# A nanobody against PilZ, one contact at a time

One leucine on a strand of the target lies where two nanobody loops meet, touched by both CDR2 and CDR3. The target is the pilus assembly protein PilZ from Methylobacterium iners, possibly a single domain of it. Every structure and effect described here is a model's prediction, plausible but never measured.

Target: MDANLRKFPRQNAFKIGVIRIDNCSPDIECLIWDDSEAGARIEPIGEDAVPDEFELFLDDLQARRSCRVIWRQGRKIGVVFTV

Starting nanobody: EVQLVESGGGLVQPGGSLRLSCAASGFTISSYKMAWFRQAPGKEREGVSGILPRHDATYYADSVKGRFTISSDNAKNTVYLQMNSLRPEDTAVYYCARGRLRISGFFLPSSYDYWGKGTLVTVSS

Predicted starting complex, target first:
């Protein structure tokens, strides 16, 4: 890993995610800034409200996880994956 | 009227640097995705770099990662492309483009509905 790139980032790496609230709502694209087996830090695209619980599609939309919001800061949302 | 005006192109030696600007008018860049494409003579237009200015989320073609940096100044409604370590194969007309605020299709020209006239970059010794 090049430490100089970490010190002065000029690009913000992200993974593509999709938020599904329910069958009656349009899916919401999101940026996945960080993720682990326990949760993720995400940022929804656009202005749509994101509820406290939803499904998140990640890993090139191959995986689906149930999520609960644990914090919100501006447009960024921290979630934990629920069983 | 939507307009995109590129500037900053020119002739530079290999290993040199240039900074391109794309001044946007008629819309707010933070409501859209913005990208730089390039086209060399006789070749297809290809994606170089893209940005979601609202989210400061950036994306790069593999051929330019580590050498080029896209950025925006949302207050000036302007997108920039800093090009370092330039190579002869970077020679092309560079185009600024606007598309709907979406993650998909960053490097598909059909995802973009407005284009600038382009600015020529020539990298030659």

That leucine is the target's L31. Numbering runs sequentially along each chain, without an antibody scheme. Each step mutates the template, the best design so far, and is compared with it. Mutated residues always belong to the binder, and the residues they touch belong to the target.

## CDR2 between R75 and N12

Step 1 is R54E+T58R. R54 forms a salt bridge with the target's E47 and lies against R75, while T58 hydrogen-bonds to the backbone of N12. Predicted affinity rises, and this becomes the template. E54 now forms a salt bridge with R75, whereas R58 only grazes Q11, N12 and F14. Replacing like charges with opposite ones probably helps, though neither mutation is tested alone.

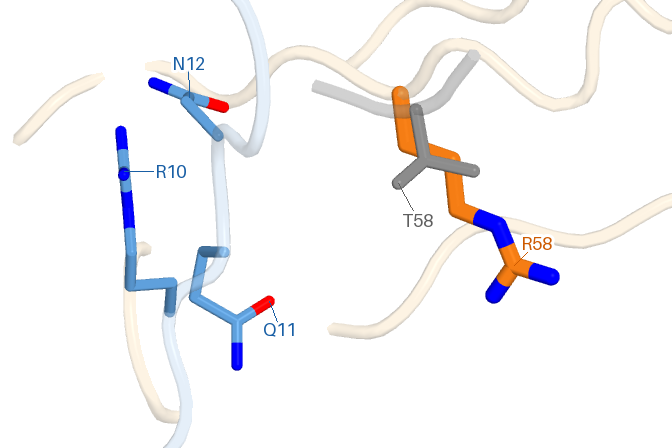
T58R near R10, Q11 and N12, with the old side chain gray, the new one orange and target residues blue. Dashes in these pictures mark polar contacts in a single prediction; only those that persist from model to model count as bonds in the text.

Step 2 tries H55F+R58T. H55 rests on L31, E43 and I45 and hydrogen-bonds to E43; R58 makes only glancing contacts. The predicted effect is negative. F55 keeps those neighbors and reaches R75, and T58 touches the target lightly. Phenylalanine cannot donate a hydrogen bond, which may explain the loss.

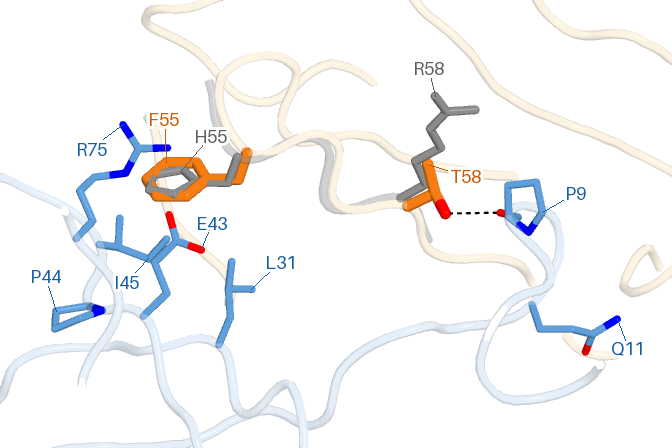
H55F+R58T, with target residues including Q11, L31, E43, I45 and R75.

## CDR3 and the patch around L31

Step 3 makes I103L. I103 sits among I16, E29, C30, L31 and I45, with its backbone hydrogen-bonded to E29. The result is a predicted gain, and L103 is carried forward. The same contacts remain, although the binder's S104 loses a hydrogen bond to E29. Leucine branches farther from the backbone and may fit this largely hydrophobic patch more comfortably.

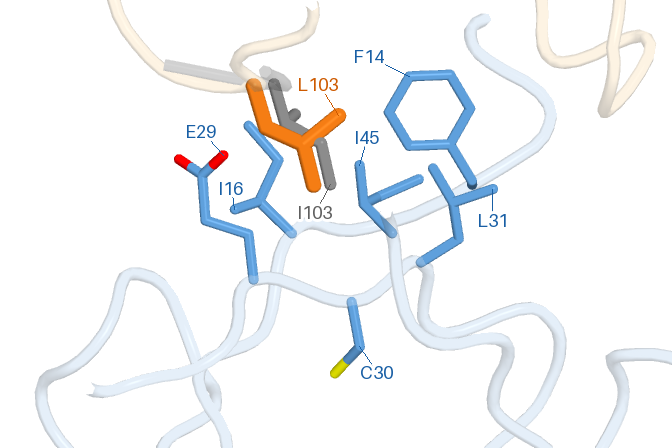
I103L among F14, I16, E29, C30, L31 and I45.

In step 4, F106Y adds a hydroxyl to a ring that leans on the target's F14. Predicted affinity is about unchanged, so the template keeps F106. Y106 touches I16 instead, apparently trading one hydrophobic contact for a comparable one.

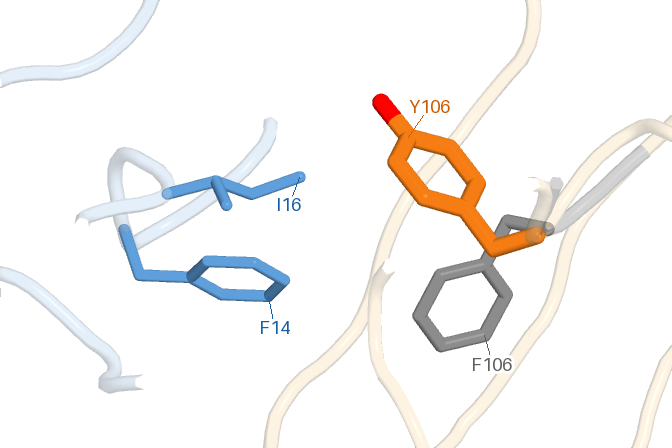
F106Y beside F14 and I16.

Step 5 combines E54R+L103I+F106L, altering the partner of R75, the occupant of the L31 patch and the ring on F14. Predicted affinity falls sharply, and the model cannot place the binder reliably. The first two mutations restore starting residues that did support a complex, so suspicion falls on F106L, but the combination could equally be responsible.

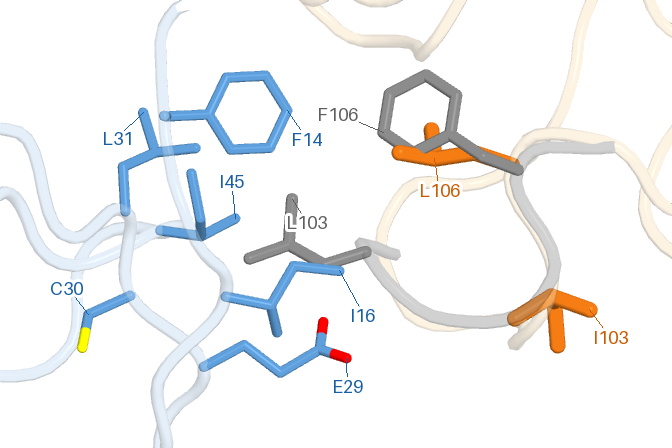
L103I+F106L laid onto the template's pose, near F14, I16, L31 and I45.

Step 6 is L52P+R58K+L103F. L52 brushes L31 and I45, R58 brushes the N12 loop, and L103 fills the patch. A large predicted loss follows, with no trustworthy binding arrangement. Proline may distort CDR2, or phenylalanine may crowd the patch.

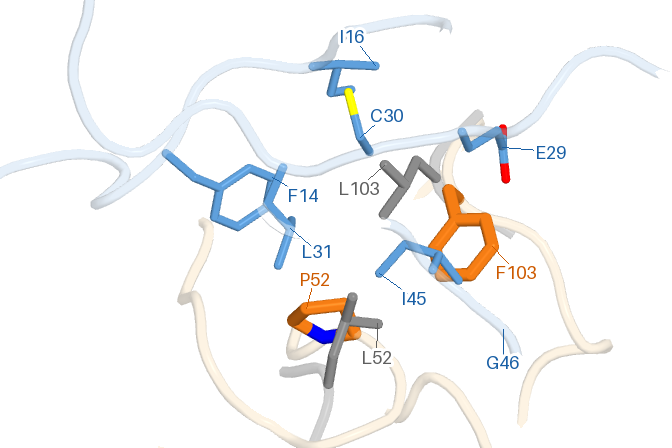
L103F+L52P laid onto the template's pose, near F14, I16, L31 and I45.

Step 7, E54I+Y59F+L103A, changes the salt bridge to R75, a tyrosine resting on F14 and the leucine in the patch. The predicted effect is strongly negative, and the binder's position becomes uncertain. Isoleucine cannot pair with a charge and alanine would leave much of the patch uncovered, so either could contribute.

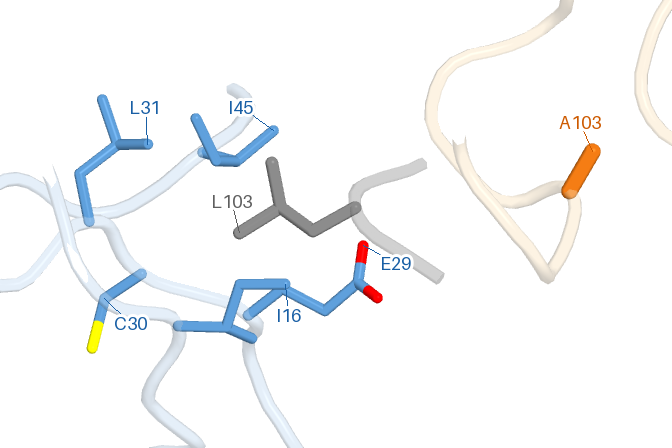
L103A laid onto the template's pose, among I16, E29, C30, L31 and I45.

Step 8 pairs R102S+L103V. R102 skims E29, while L103 covers the patch and bonds to E29 through its backbone. Predicted affinity falls. S102 gains a hydrogen bond to E29; V103 keeps the same neighbors but loses the backbone bond. Valine may be too short to seat the loop well, although the serine's part is unresolved.

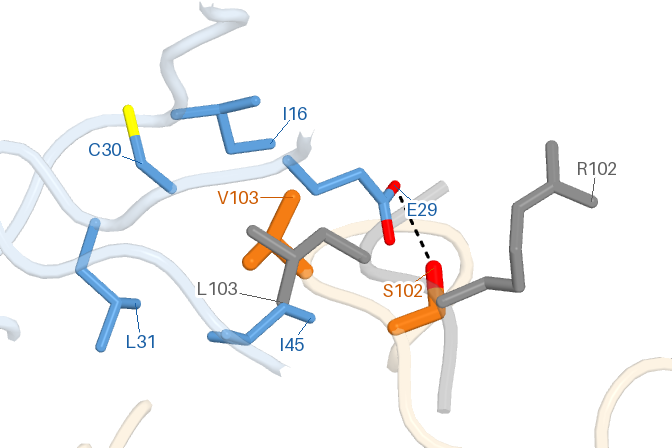
L103V+R102S near I16, E29, C30, L31 and I45.

Step 9 introduces H55F+L103P, replacing the histidine bonded to E43 and the leucine bonded to E29. The predicted loss is large, and no dependable complex emerges. F55 was compatible with a complex in step 2, making proline the likelier cause: it restricts the backbone and has no amide hydrogen to donate.

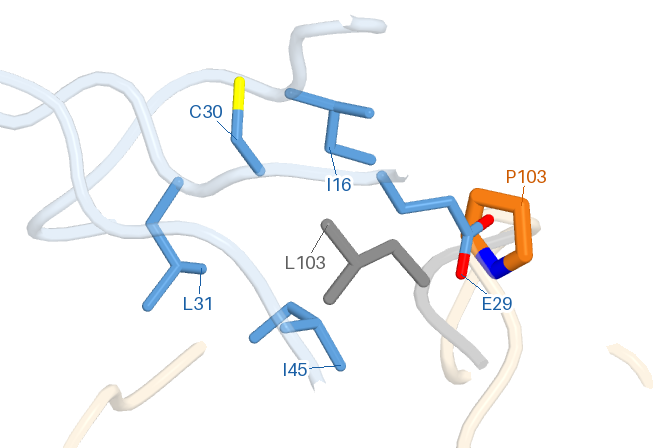
L103P laid onto the template's pose, among I16, E29, C30, L31 and I45.

## The polar rim at G46 and E29

Step 10 is H55Y+R58T+S104R. H55 lies against L31, E43, I45 and R75 and bonds to E43, while R58 and S104 have only fleeting contact with the N12 loop and E29, respectively. The predicted effect is positive, and all three mutations enter the template. Y55 keeps those neighbors and hydrogen-bonds to the backbone of G46. R104 makes a salt bridge and a backbone hydrogen bond with E29. T58 remains loosely engaged, and the binder's F106 leaves F14. The new polar links plausibly explain the gain, but this step cannot divide the credit.

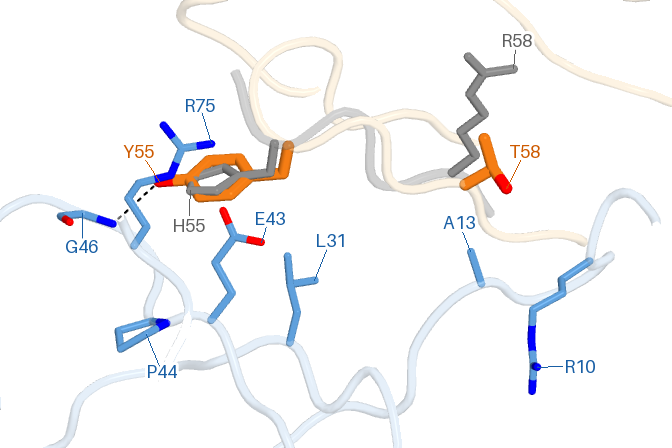
H55Y+R58T, with target residues including R10, L31, E43, G46 and R75.

Step 11 tries Y59F+R102N+R104P. Y59 rests on N12 and F14, R102 skims E29, and R104 holds E29 by charge and backbone. Predicted affinity drops steeply, leaving the placement unresolved. Proline would remove the salt bridge and could disrupt the backbone bond, though Y59F, also present in step 7, is not cleared.

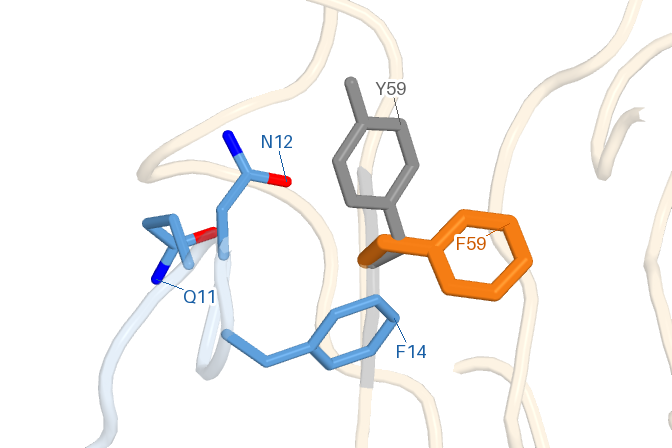
Y59F laid onto the template's pose, near Q11, N12 and F14.

Step 12 makes Y55H+L101T+L103D. Y55 bonds to G46, L101 touches I45, and L103 covers the patch, now including F14. The outcome is a large predicted loss without a credible complex. Aspartate would put a negative charge among hydrophobic side chains and beside E29, a likely penalty that cannot be separated from the other mutations.

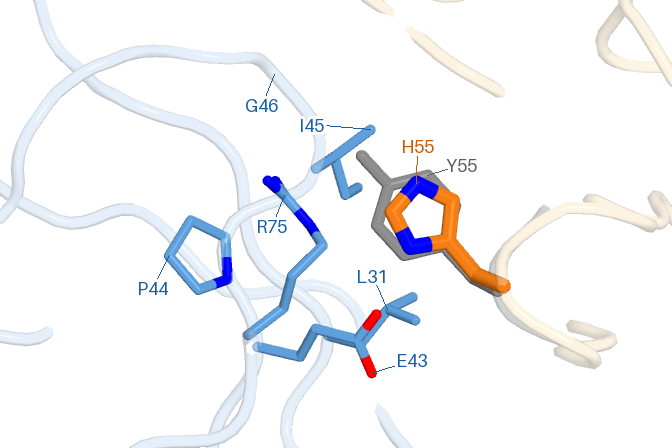
Y55H near L31, E43, I45, G46 and R75.

Step 13, R102K, exchanges one positive side chain for another at a position that hardly reaches E29. Predicted affinity rises, and K102 joins the template. Lysine's contact with E29 is just as faint, so local contacts do not explain the gain. Over in CDR2, the binder's T58 gains hydrogen bonds to N12, including its backbone, suggesting an indirect adjustment.

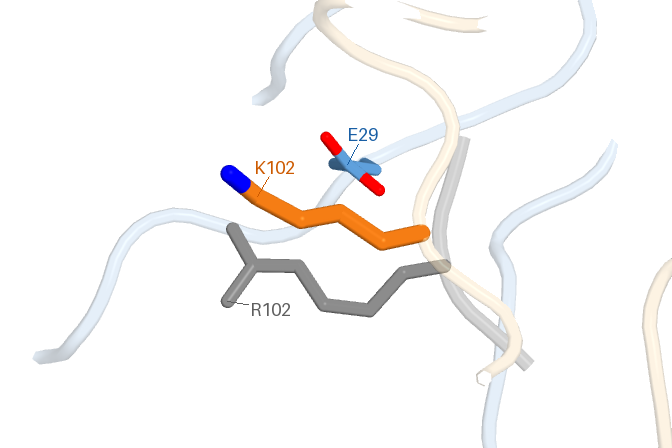
R102K beside E29.

## Around F14 and across to G46

Step 14 is L52G+Y59W. Both old residues lie against F14, and Y59 also touches I16. The predicted effect is strongly negative, and the model settles on no clear placement. Glycine removes a side chain while tryptophan adds bulk, and either might spoil the fit around F14.

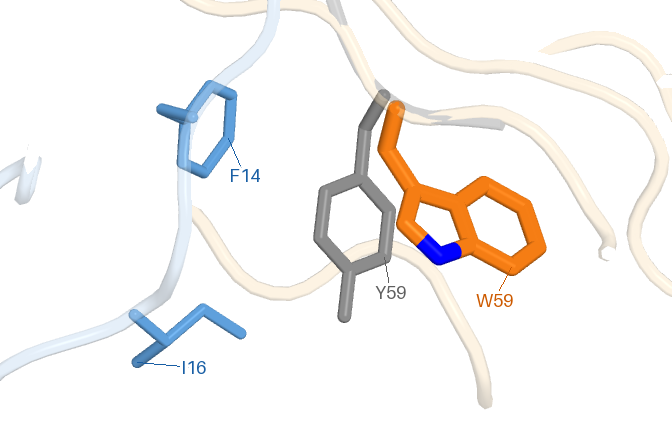
Y59W laid onto the template's pose, beside F14 and I16.

Step 15 makes K33Q in CDR1, where the lysine has no persistent contact with the target. Predicted affinity falls a long way. Q33 makes no lasting contact either, yet the binder moves: its L52 leaves F14, and its T58 loses hydrogen bonds to the N12 backbone. K33 may support the binding loops from within the nanobody, though the contacts do not show how.

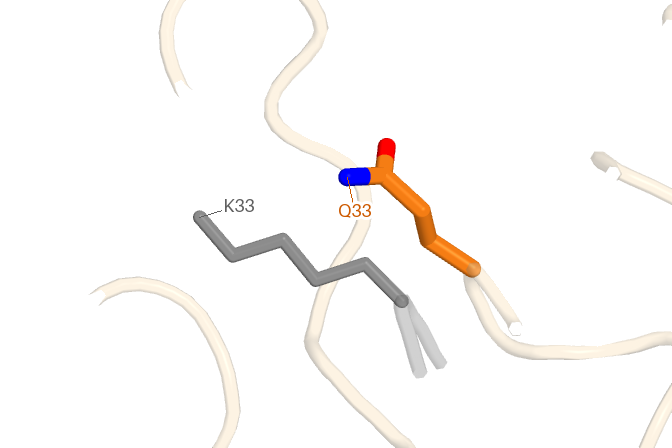
K33Q, with no target residue close enough to be drawn.

Step 16 tests Y55H alone. Y55 lies against L31, E43, I45 and R75 and bonds to the G46 backbone. A large predicted loss results. H55 bonds to E43 instead and no longer reaches R75 or G46. The binder also repositions, separating its L52 from F14 and breaking T58's backbone pairing with N12 and F14. In this template, tyrosine's longer reach appears to help hold all of CDR2 in place.

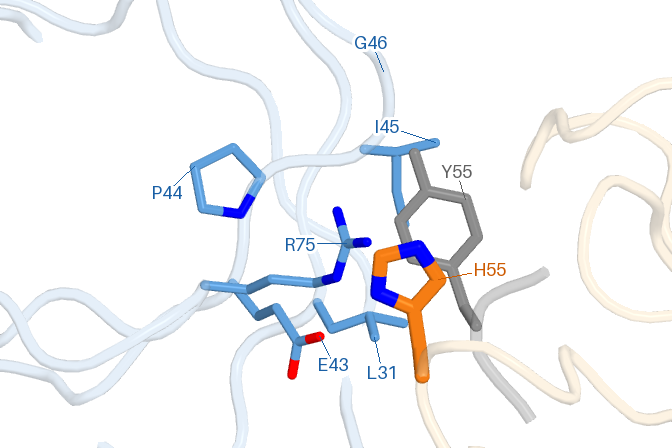
Y55H among L31, E43, P44, I45, G46 and R75.

Step 17, Y55D, replaces the same G46-bonded ring with a short acid. The predicted effect is strongly negative, with no reliable docking arrangement. Aspartate would cover little of L31 and I45 and would probably repel E43.

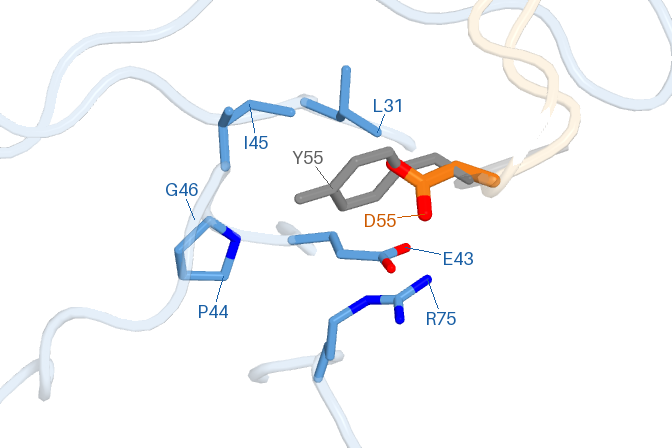
Y55D laid onto the template's pose, near L31, E43, I45, G46 and R75.

## The whole interface

The best design is the template from step 13, which differs from the start by R54E+H55Y+R102K+I103L+S104R. Its predicted affinity is far higher than the starting nanobody's, and its interface is modelled with confidence.

Final nanobody: EVQLVESGGGLVQPGGSLRLSCAASGFTISSYKMAWFRQAPGKEREGVSGILPEYDATYYADSVKGRFTISSDNAKNTVYLQMNSLRPEDTAVYYCARGRLKLRGFFLPSSYDYWGKGTLVTVSS

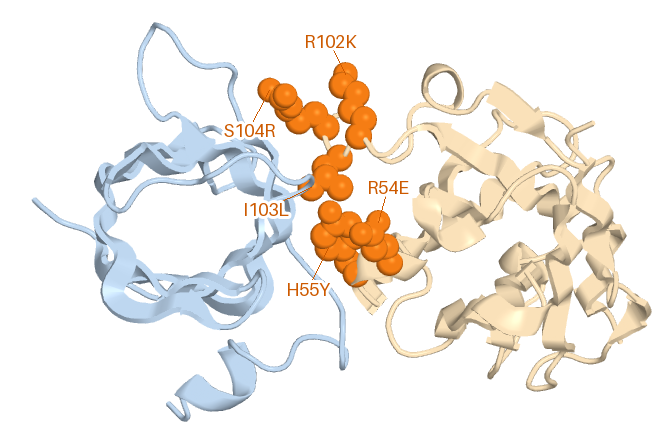
The final complex, with the target pale blue, the binder pale orange and side chains that differ from the start as orange spheres.

The predictions favor covering the target's L31 and I45 from both loops. At binder position 103 they favor leucine, which also reaches F14 and I16. At 55 they favor tyrosine, whose ring covers the surface while its hydroxyl can reach the G46 backbone.

Around this center, the favored design meets the target's E29 with arginine at 104, which also lies against V18 and L61. It faces R75 with glutamate at 54, although the final model shows a backbone hydrogen bond there rather than the earlier salt bridge. The binder's L52, A57, Y59 and F106 surround the target's F14, while its D56 and T58 hydrogen-bond to the N12 loop. Lysine is preferred to glutamine at 33 and to arginine at 102, despite little direct contact.

The clearest things to avoid are histidine or aspartate in place of Y55, and glutamine in place of K33. On weaker evidence from combined mutations, the predictions also discourage proline at 52, 103 or 104, and small, bulky or charged replacements for L103.